Engineer: The target is a KTSC domain-containing protein from an Acidobacteriota bacterium, possibly just one domain of it.

Its sequence is: MRLGTVTGSSLIKKVGFLGSQASQGTLRIEFYDTTLDFQKVPYQILRGLVTAKDKSAYYFKHIYGKFDYKEI

The starting design is an 83-residue minibinder: QSPARRLLRELRGESARKVGPILHRFLQNMNGSASNGLTEEQVRENIKILRRVVEEAPENSPAARVLREVAEALEERLEDELA

Folding the sequences together gives this model.
Amino acid sequence: MRLGTVTGSSLIKKVGFLGSQASQGTLRIEFYDTTLDFQKVPYQILRGLVTAKDKSAYYFKHIYGKFDYKEI
Amino acid sequence: QSPARRLLRELRGESARKVGPILHRFLQNMNGSASNGLTEEQVRENIKILRRVVEEAPENSPAARVLREVAEALEERLEDELA
């Protein structure tokens, strides 16, 4: 899984996605002290996170506590 | 001690860039280690704690700013989920 560095967030360092645009996939979010793999995440969630001006707000609004995850 | 006081203690003396990771870990521990979604009640409790910390934080604290932004995000989420 390739991770892209994001800017404009004090919380999120890198994001990555394994899956297709037409389906659900694994969304990997690298925080500064831990990395979580969120399971069965729709691709549009990744798109929203990448395009959001406030990525921390997007994370808490749309991702936090909404998808199962594994800590890496 | 109250959850708000515990969070304030963890944030004392920390740089702004550490606030997010500390908060994220604190909320995960408070809401449980399970990978399940949060209930509406848990989200409301998270908001309550964050708002209390913001009220008690030192003036112009970097932590208070980050926590206010997180609380606002959670409030918007609740508003979107409730008619």
């Amino acid at each position: 899984m390739r991770l892209g560095t994001v800017t404009g967030s004090s919380l999120i360092k890198k994001v990555g996605f394994l899956g297709s645009q037409a389906s659900q996939g694994t969304l990997r979010i690298e925080f500064y002290d831990t990395t979580l793999d969120f399971q069965k995440v729709p691709y549009q969630i990744l798109r929203g996170l990448v395009t959001a001006k406030d990525k921390s707000a997007y994370y808490f609004k749309h991702i936090y506590g909404k998808f199962d995850y594994k800590e890496i | 001690q109250s959850p708000a006081r515990r969070l304030l203690r963890e944030l004392r003396g920390e740089s702004a860039r550490k606030v997010g990771p500390i908060l994220h870990r604190f909320l995960q521990n408070m809401n449980g280690s399970a990978s399940n979604g949060l209930t509406e009640e848990q989200v409301r409790e998270n908001i309550k704690i964050l708002r209390r910390v913001v009220e008690e934080a030192p003036e112009n604290s970097p932590a208070a700013r980050v926590l206010r932004e997180v609380a606002e995000a959670l409030e918007e989420r609740l508003e979107d989920e409730l008619a």

Where does it sit?

Analyst: On a patch of the target that includes the aromatic Tyr59, Phe60, Tyr64 and Tyr69, along with Lys61 and Lys66. The binder meets it mainly with helices 2 and 4 and the loop after helix 2. All structures and outcomes here are computed predictions, untested by experiment.

Engineer: Call the best design so far the reference, and build each candidate on it. Evaluate the effect of L38T, V70E and D80E on affinity.

Analyst: Predicted affinity decreases, so the start remains the reference. Binder Leu38 lies against target Tyr64 and Gly65, Val70 touches target Phe60, and Asp80 pairs with target Lys61. The candidate has no reliable pose. Making hydrophobic contacts polar may be costly, but no replacement is isolated.

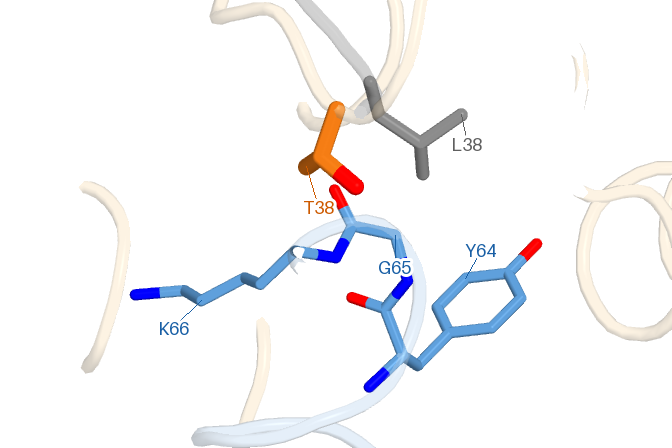
L38T overlaid on the earlier pose, with the old side chain gray, the new orange, and target Tyr64, Gly65 and Lys66 blue. Throughout, dashed lines are the polar contacts of just the one model drawn; the text follows the consensus of the predictions, so the two can differ.

Engineer: Is P21T expected to increase affinity?

Analyst: Yes, an increase is expected, and P21T is kept. This helix 2 position trades contact with target Tyr32 for Asp33, while binder His24 gains packing against target Phe60, and binder Leu74 against target Tyr64. Removing proline may let the helix settle better.

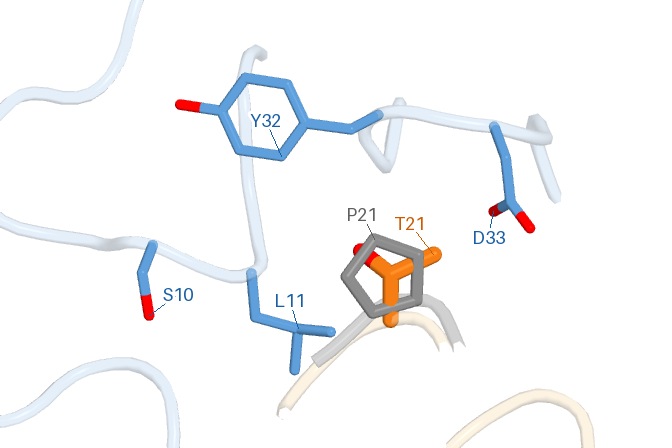
P21T beside target Tyr32 and Asp33.

Engineer: Are N31H, V70A and R77A together harmful or helpful?

Analyst: Very harmful, by prediction, so they are dropped. In the reference, binder Asn31 hydrogen-bonds to target Tyr64, Val70 covers target Phe60, and Arg77 bonds to the backbone of both. The candidate cannot be placed confidently, and any of these positions could be responsible.

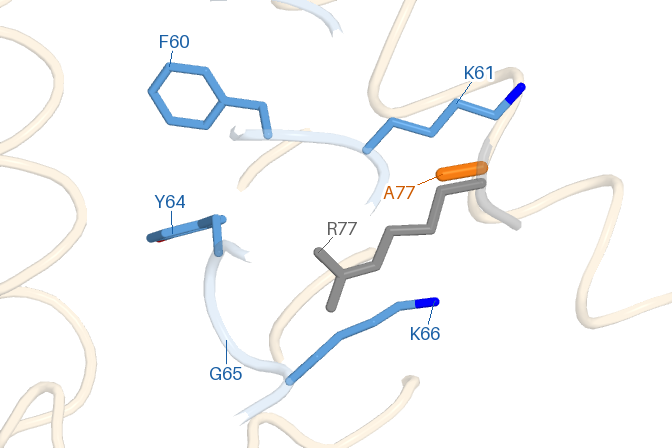
R77A overlaid near target Phe60, Tyr64 and Lys66.

Engineer: Does R77Q make the binder stickier?

Analyst: No, far less sticky in the model, with no dependable pose, so Arg77 stays. From helix 4, it reaches the target backbone and rests against target Lys61 and Lys66. Glutamine removes a repulsion with Lys66, but presumably cannot replace those contacts.

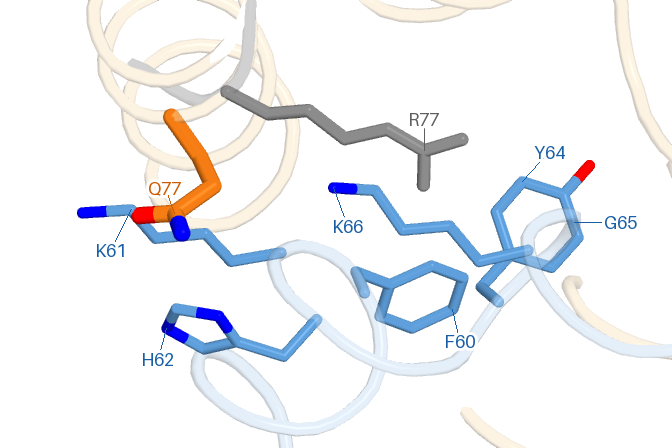
R77Q overlaid near target Phe60, Lys61 and Lys66.

Engineer: Would the Q28R candidate bind weaker than the reference, or stronger?

Analyst: Stronger, the model predicts, and it becomes the reference. On helix 2, glutamine's hydrogen bond to target Tyr69 gives way to salt bridges with target Asp33 and Glu71. A long, positive side chain appears to suit this acidic pair, though contacts around target Tyr64 also rearrange.

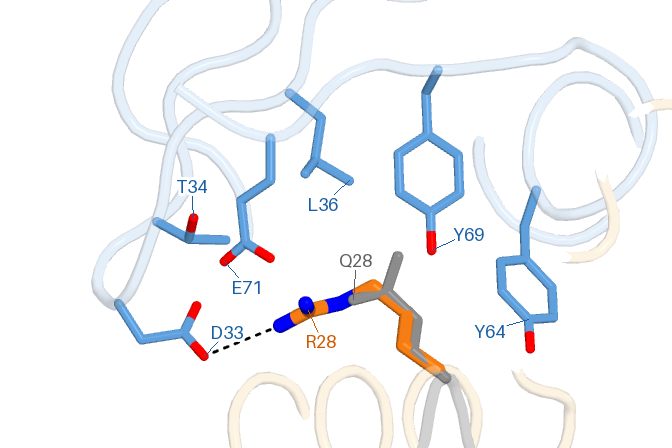
Q28R with target Asp33, Tyr69 and Glu71.

Engineer: Will the target be bound less tightly after N31R and E76D?

Analyst: Yes, less tightly as modelled, so neither is kept. Binder position 31 loses its hydrogen bond to target Tyr64. On helix 4, Asp76 still touches target Lys61 but loses the salt bridge, perhaps because it is shorter than glutamate. Either loss could matter.

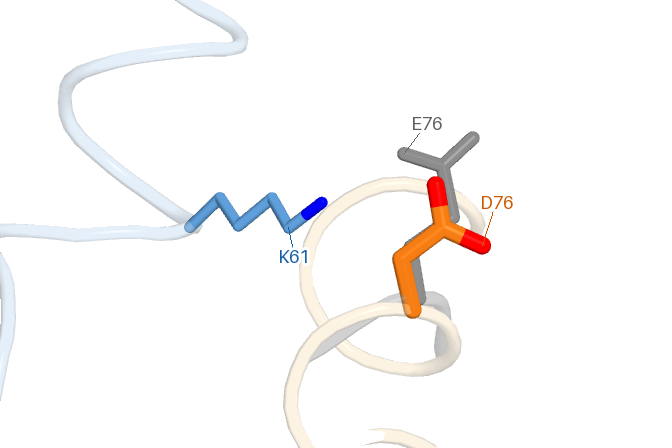
E76D beside target Lys61.

Engineer: Evaluate the effect of S35R and R77S on affinity.

Analyst: Computed affinity increases, and both carry forward. In the binder's loop, Ser35 only grazes target Asp68, whereas Arg35 packs against target Tyr69, pairs backbones with it and forms a salt bridge with target Glu71. Binder Ser77 gives up arginine's hydrogen bonds but keeps touching target Lys61, and a backbone hydrogen bond replaces the repulsion with target Lys66. The new loop anchor may make Arg77 dispensable, though the two effects are not separated.

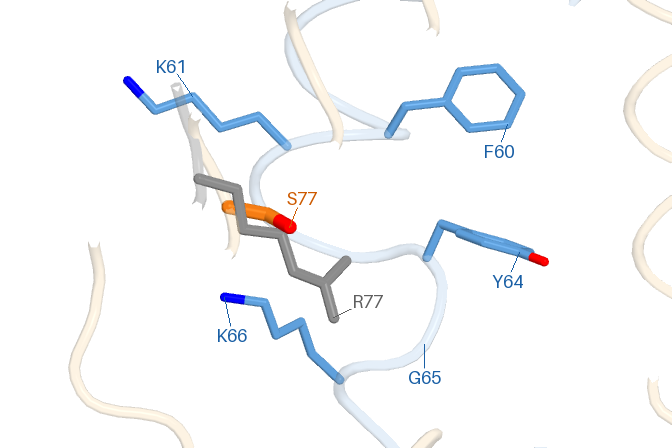
R77S with target Lys61, Tyr64 and Lys66.

Engineer: Are G20S and N36G expected to increase affinity?

Analyst: No; a large decrease is expected, and the reference stands. Binder Ser20 bonds to target Asp33, where glycine merely brushes target Leu11. Loop position 36 swaps packing against target Asp68 for a backbone bond to Gly65. The pose shifts, however, and binder His24 loses its packing against target Tyr59 and Phe60, which may outweigh the new bonds.

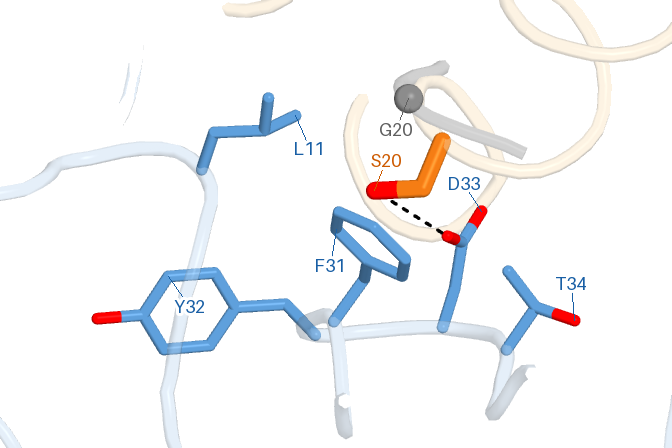
G20S near target Phe31 and Asp33, with the old binder overlaid on the new pose.

Engineer: Is G37P harmful or helpful?

Analyst: Very harmful, the prediction says, and this candidate is set aside without a trustworthy pose. Binder Gly37 makes a backbone hydrogen bond to target Asp68. Proline lacks an amide hydrogen and restricts the backbone, which the loop as it stands may not tolerate.

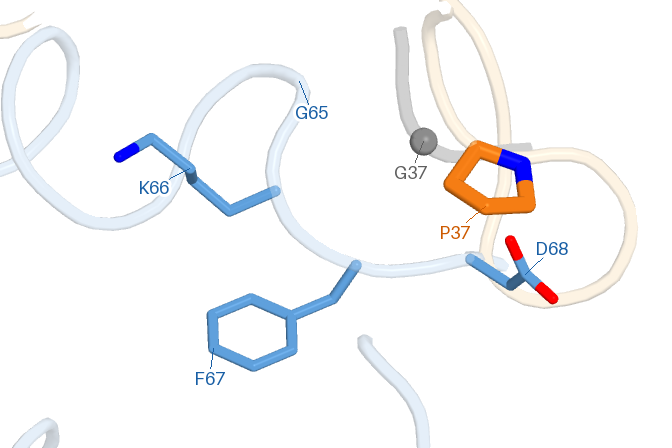
G37P overlaid near target Lys66, Phe67 and Asp68.

Engineer: Do N36G, G37P and E81M together make the binder stickier?

Analyst: Yes, far stickier by prediction, and all three are kept. Binder Pro37 exchanges glycine's hydrogen bond for packing against target Lys66, Phe67 and Asp68. Binder Gly36 eases off that aspartate, Met81 skims target Lys66 where Glu81 has no steady contact, and binder Ser77 gains hydrogen bonds.

Both loop replacements fare badly in earlier candidates, so a flexible glycine may be what lets the neighboring proline fit. A contribution from Met81 cannot be excluded.

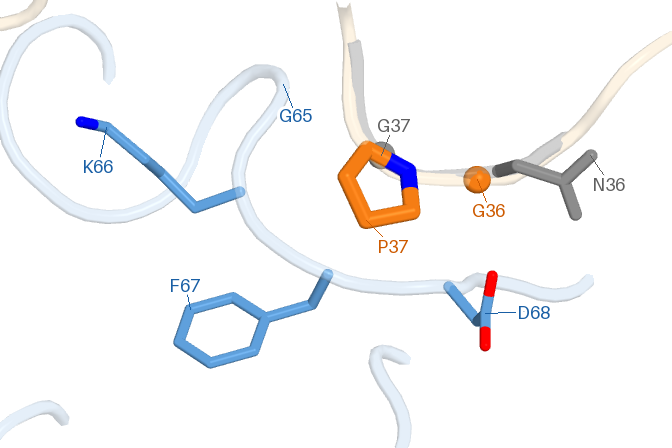
G37P and N36G with target Lys66, Phe67 and Asp68.

Engineer: Would a candidate with A16P and G20S bind weaker or stronger?

Analyst: Probably neither; predicted binding is roughly equal, and the reference holds. On helix 2, position 16 stays clear of the target, while Ser20 turns a glancing contact with target Leu11 into packing, without evident benefit.

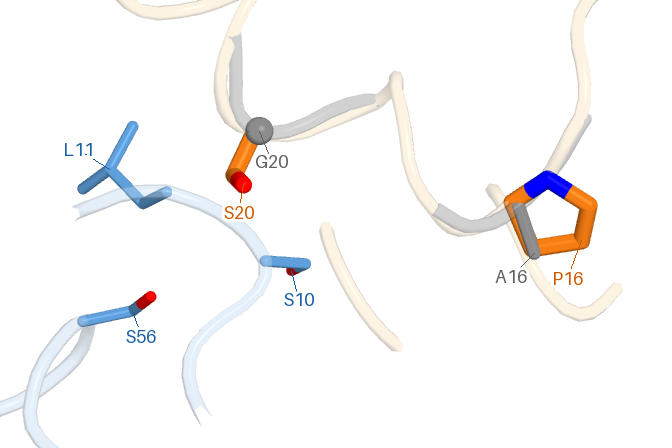
G20S and A16P with target Ser10, Leu11 and Ser56.

Engineer: Will the target be bound less tightly after G36I, L38Y and S77Y?

Analyst: Yes, much less tightly in the model, so all are rejected. No convincing pose emerges. Bulkier residues could stiffen the binder's loop, disturb Leu38's fit against target Tyr64 and Gly65, or break Ser77's bonds to target Lys61 and Lys66.

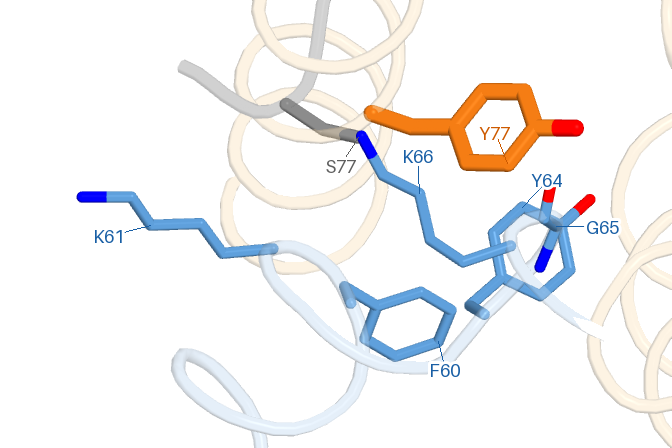
S77Y overlaid near target Lys61, Tyr64 and Lys66.

Engineer: Evaluate the effect of L11V, A16P and N60G on affinity.

Analyst: There is no discernible effect on computed affinity, and none is adopted. These binder positions lack steady target contact before and after. Binder Arg28 loses its bridge to target Glu71, apparently at little cost.

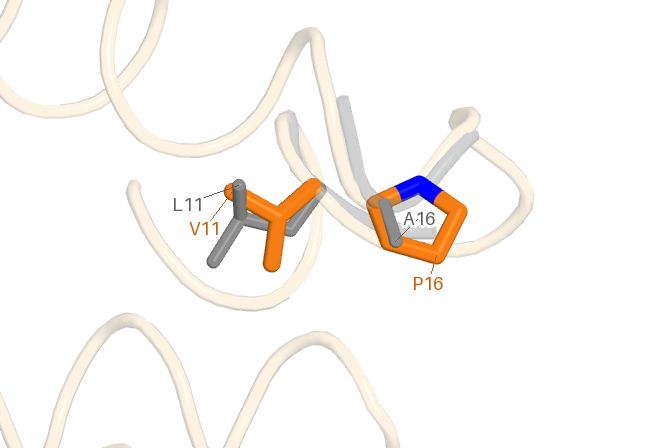
L11V and A16P, with no target residue close enough to draw.

Engineer: Are R35K and M81I expected to increase affinity?

Analyst: No; a large decrease is expected, so both are dropped. Binder Lys35 keeps the contacts with target Tyr69 but loses the salt bridge to Glu71, while binder Ile81 packs more fully against target Lys66. Arginine's reach may matter beyond its charge, though R35K is not isolated.

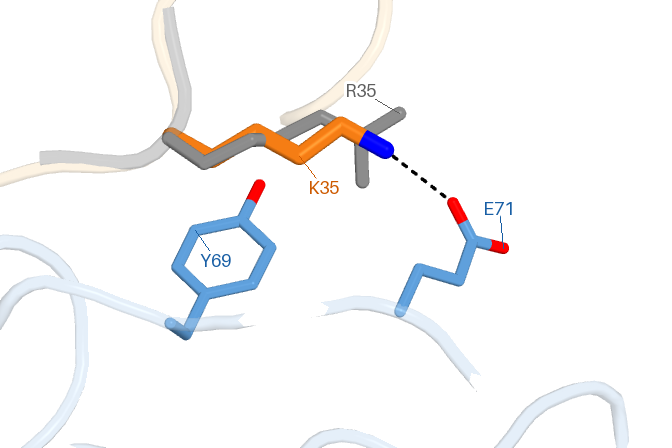
R35K with target Tyr69 and Glu71.

Engineer: Are S15D, A34Q and E69S harmful or helpful?

Analyst: Neither, by prediction, so the reference is unchanged. Binder position 15 stays out of contact, and Gln34 only just reaches target Tyr69. Replacing binder Glu69 removes a like charge near target Asp54, yet the set gains nothing evident.

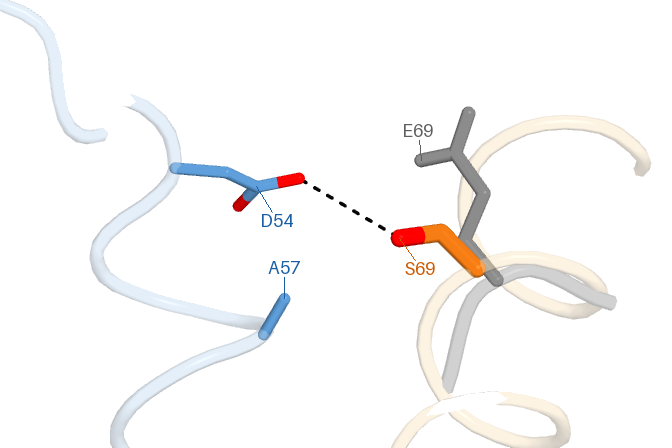
E69S beside target Asp54 and Ala57.

Engineer: Do R12A and E41D make the binder stickier?

Analyst: No, about equally sticky as modelled, and neither is retained. Binder positions 12, in a loop, and 41, on helix 3, make no lasting target contact in either form.

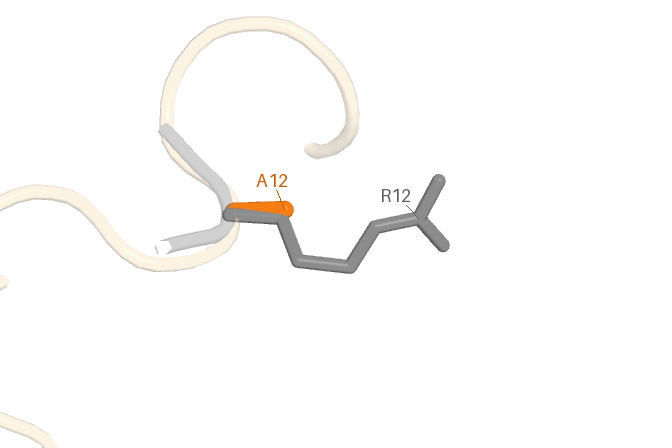
R12A, with no target residue close enough to draw.

Engineer: Would a candidate with A16P, T21V and R28M bind weaker or stronger?

Analyst: Weaker, the model suggests, so the reference stays. Binder Pro16 makes no steady contact, and Val21 touches target Asp33 as threonine does. Binder Met28 trades arginine's salt bridges for packing against target Leu36, Tyr64 and Tyr69. That may be a poor exchange, even with binder Arg25 now pairing with target Asp33.

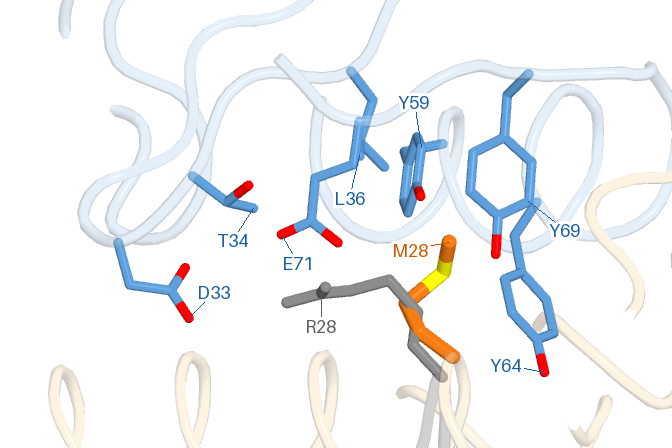
R28M with target Asp33, Leu36, Tyr64, Tyr69 and Glu71.

Engineer: Will the target be bound less tightly after L27F, R28I and V70F?

Analyst: Yes, far less tightly by prediction, and none is kept. Binder Ile28 contacts target Tyr64 and Tyr69 but cannot form salt bridges. Binder Phe27 and Phe70 keep their predecessors' target partners, Tyr64 and Phe60. Lost charge and crowding may both contribute; the contacts alone do not explain the size of the drop.

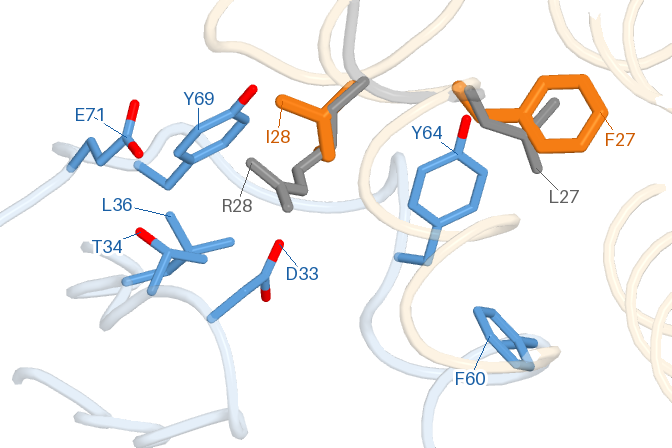
R28I and L27F with target Asp33, Tyr64, Tyr69 and Glu71.

Engineer: Evaluate the effect of S2T on affinity.

Analyst: No discernible effect is predicted, so Ser2 stays. Neither residue engages the target from the binder's N-terminal end. Binder Arg28 again loses its bridge to target Glu71 without apparent penalty.

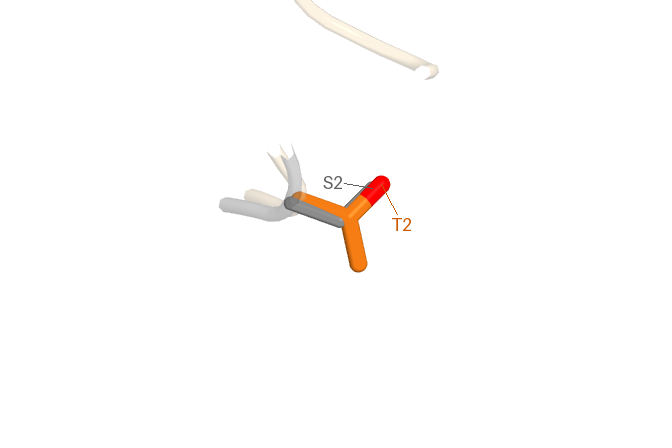
S2T, with no target residue close enough to draw.

Engineer: Which design is best overall?

Analyst: The one carrying P21T, Q28R, S35R, N36G, G37P, R77S and E81M. It is predicted to bind far better than the start, with a confidently modelled interface.

Its sequence is: QSPARRLLRELRGESARKVGTILHRFLRNMNGSARGPLTEEQVRENIKILRRVVEEAPENSPAARVLREVAEALEESLEDMLA

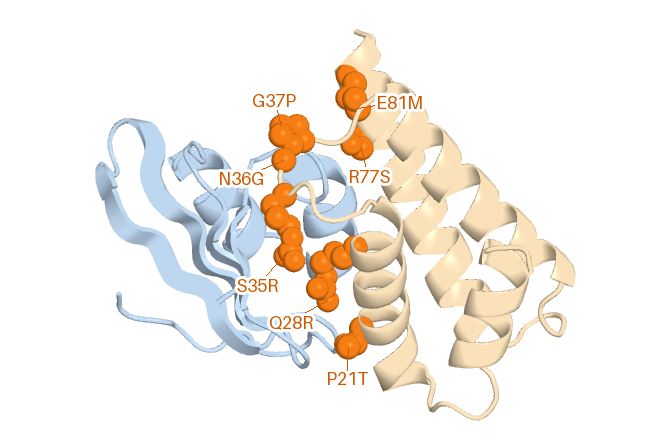
The final complex, with the target pale blue, the binder pale orange and side chains that differ from the start as orange spheres.

Engineer: What does this target want from a binder?

Analyst: The predictions favor modest hydrophobic side chains over target Phe60 and Tyr64, supplied by binder Leu27, Leu38, Val70, Ala73 and Leu74. Binder His24 sits among the target's aromatic rings, and Asn31 and Asn46 hydrogen-bond to target Tyr64.

Around that center, they favor long charged residues: binder Arg28 and Arg35 facing target Asp33 and Glu71, and binder Glu76 facing target Lys61. They also prefer threonine to proline at binder position 21, and support a small, polar Ser77 when Arg35 accompanies it. In the binder's loop, Gly36 and Pro37 are favored together, in a design that also has Met81.

They argue against taking either of those loop replacements without the other, giving up the salt bridges of binder positions 28, 35 or 76 entirely, and putting polar or bulky residues at binder positions 38 and 70. Most of these warnings rest on combined replacements, so individual blame is uncertain. Changes away from the interface offer no predicted gain.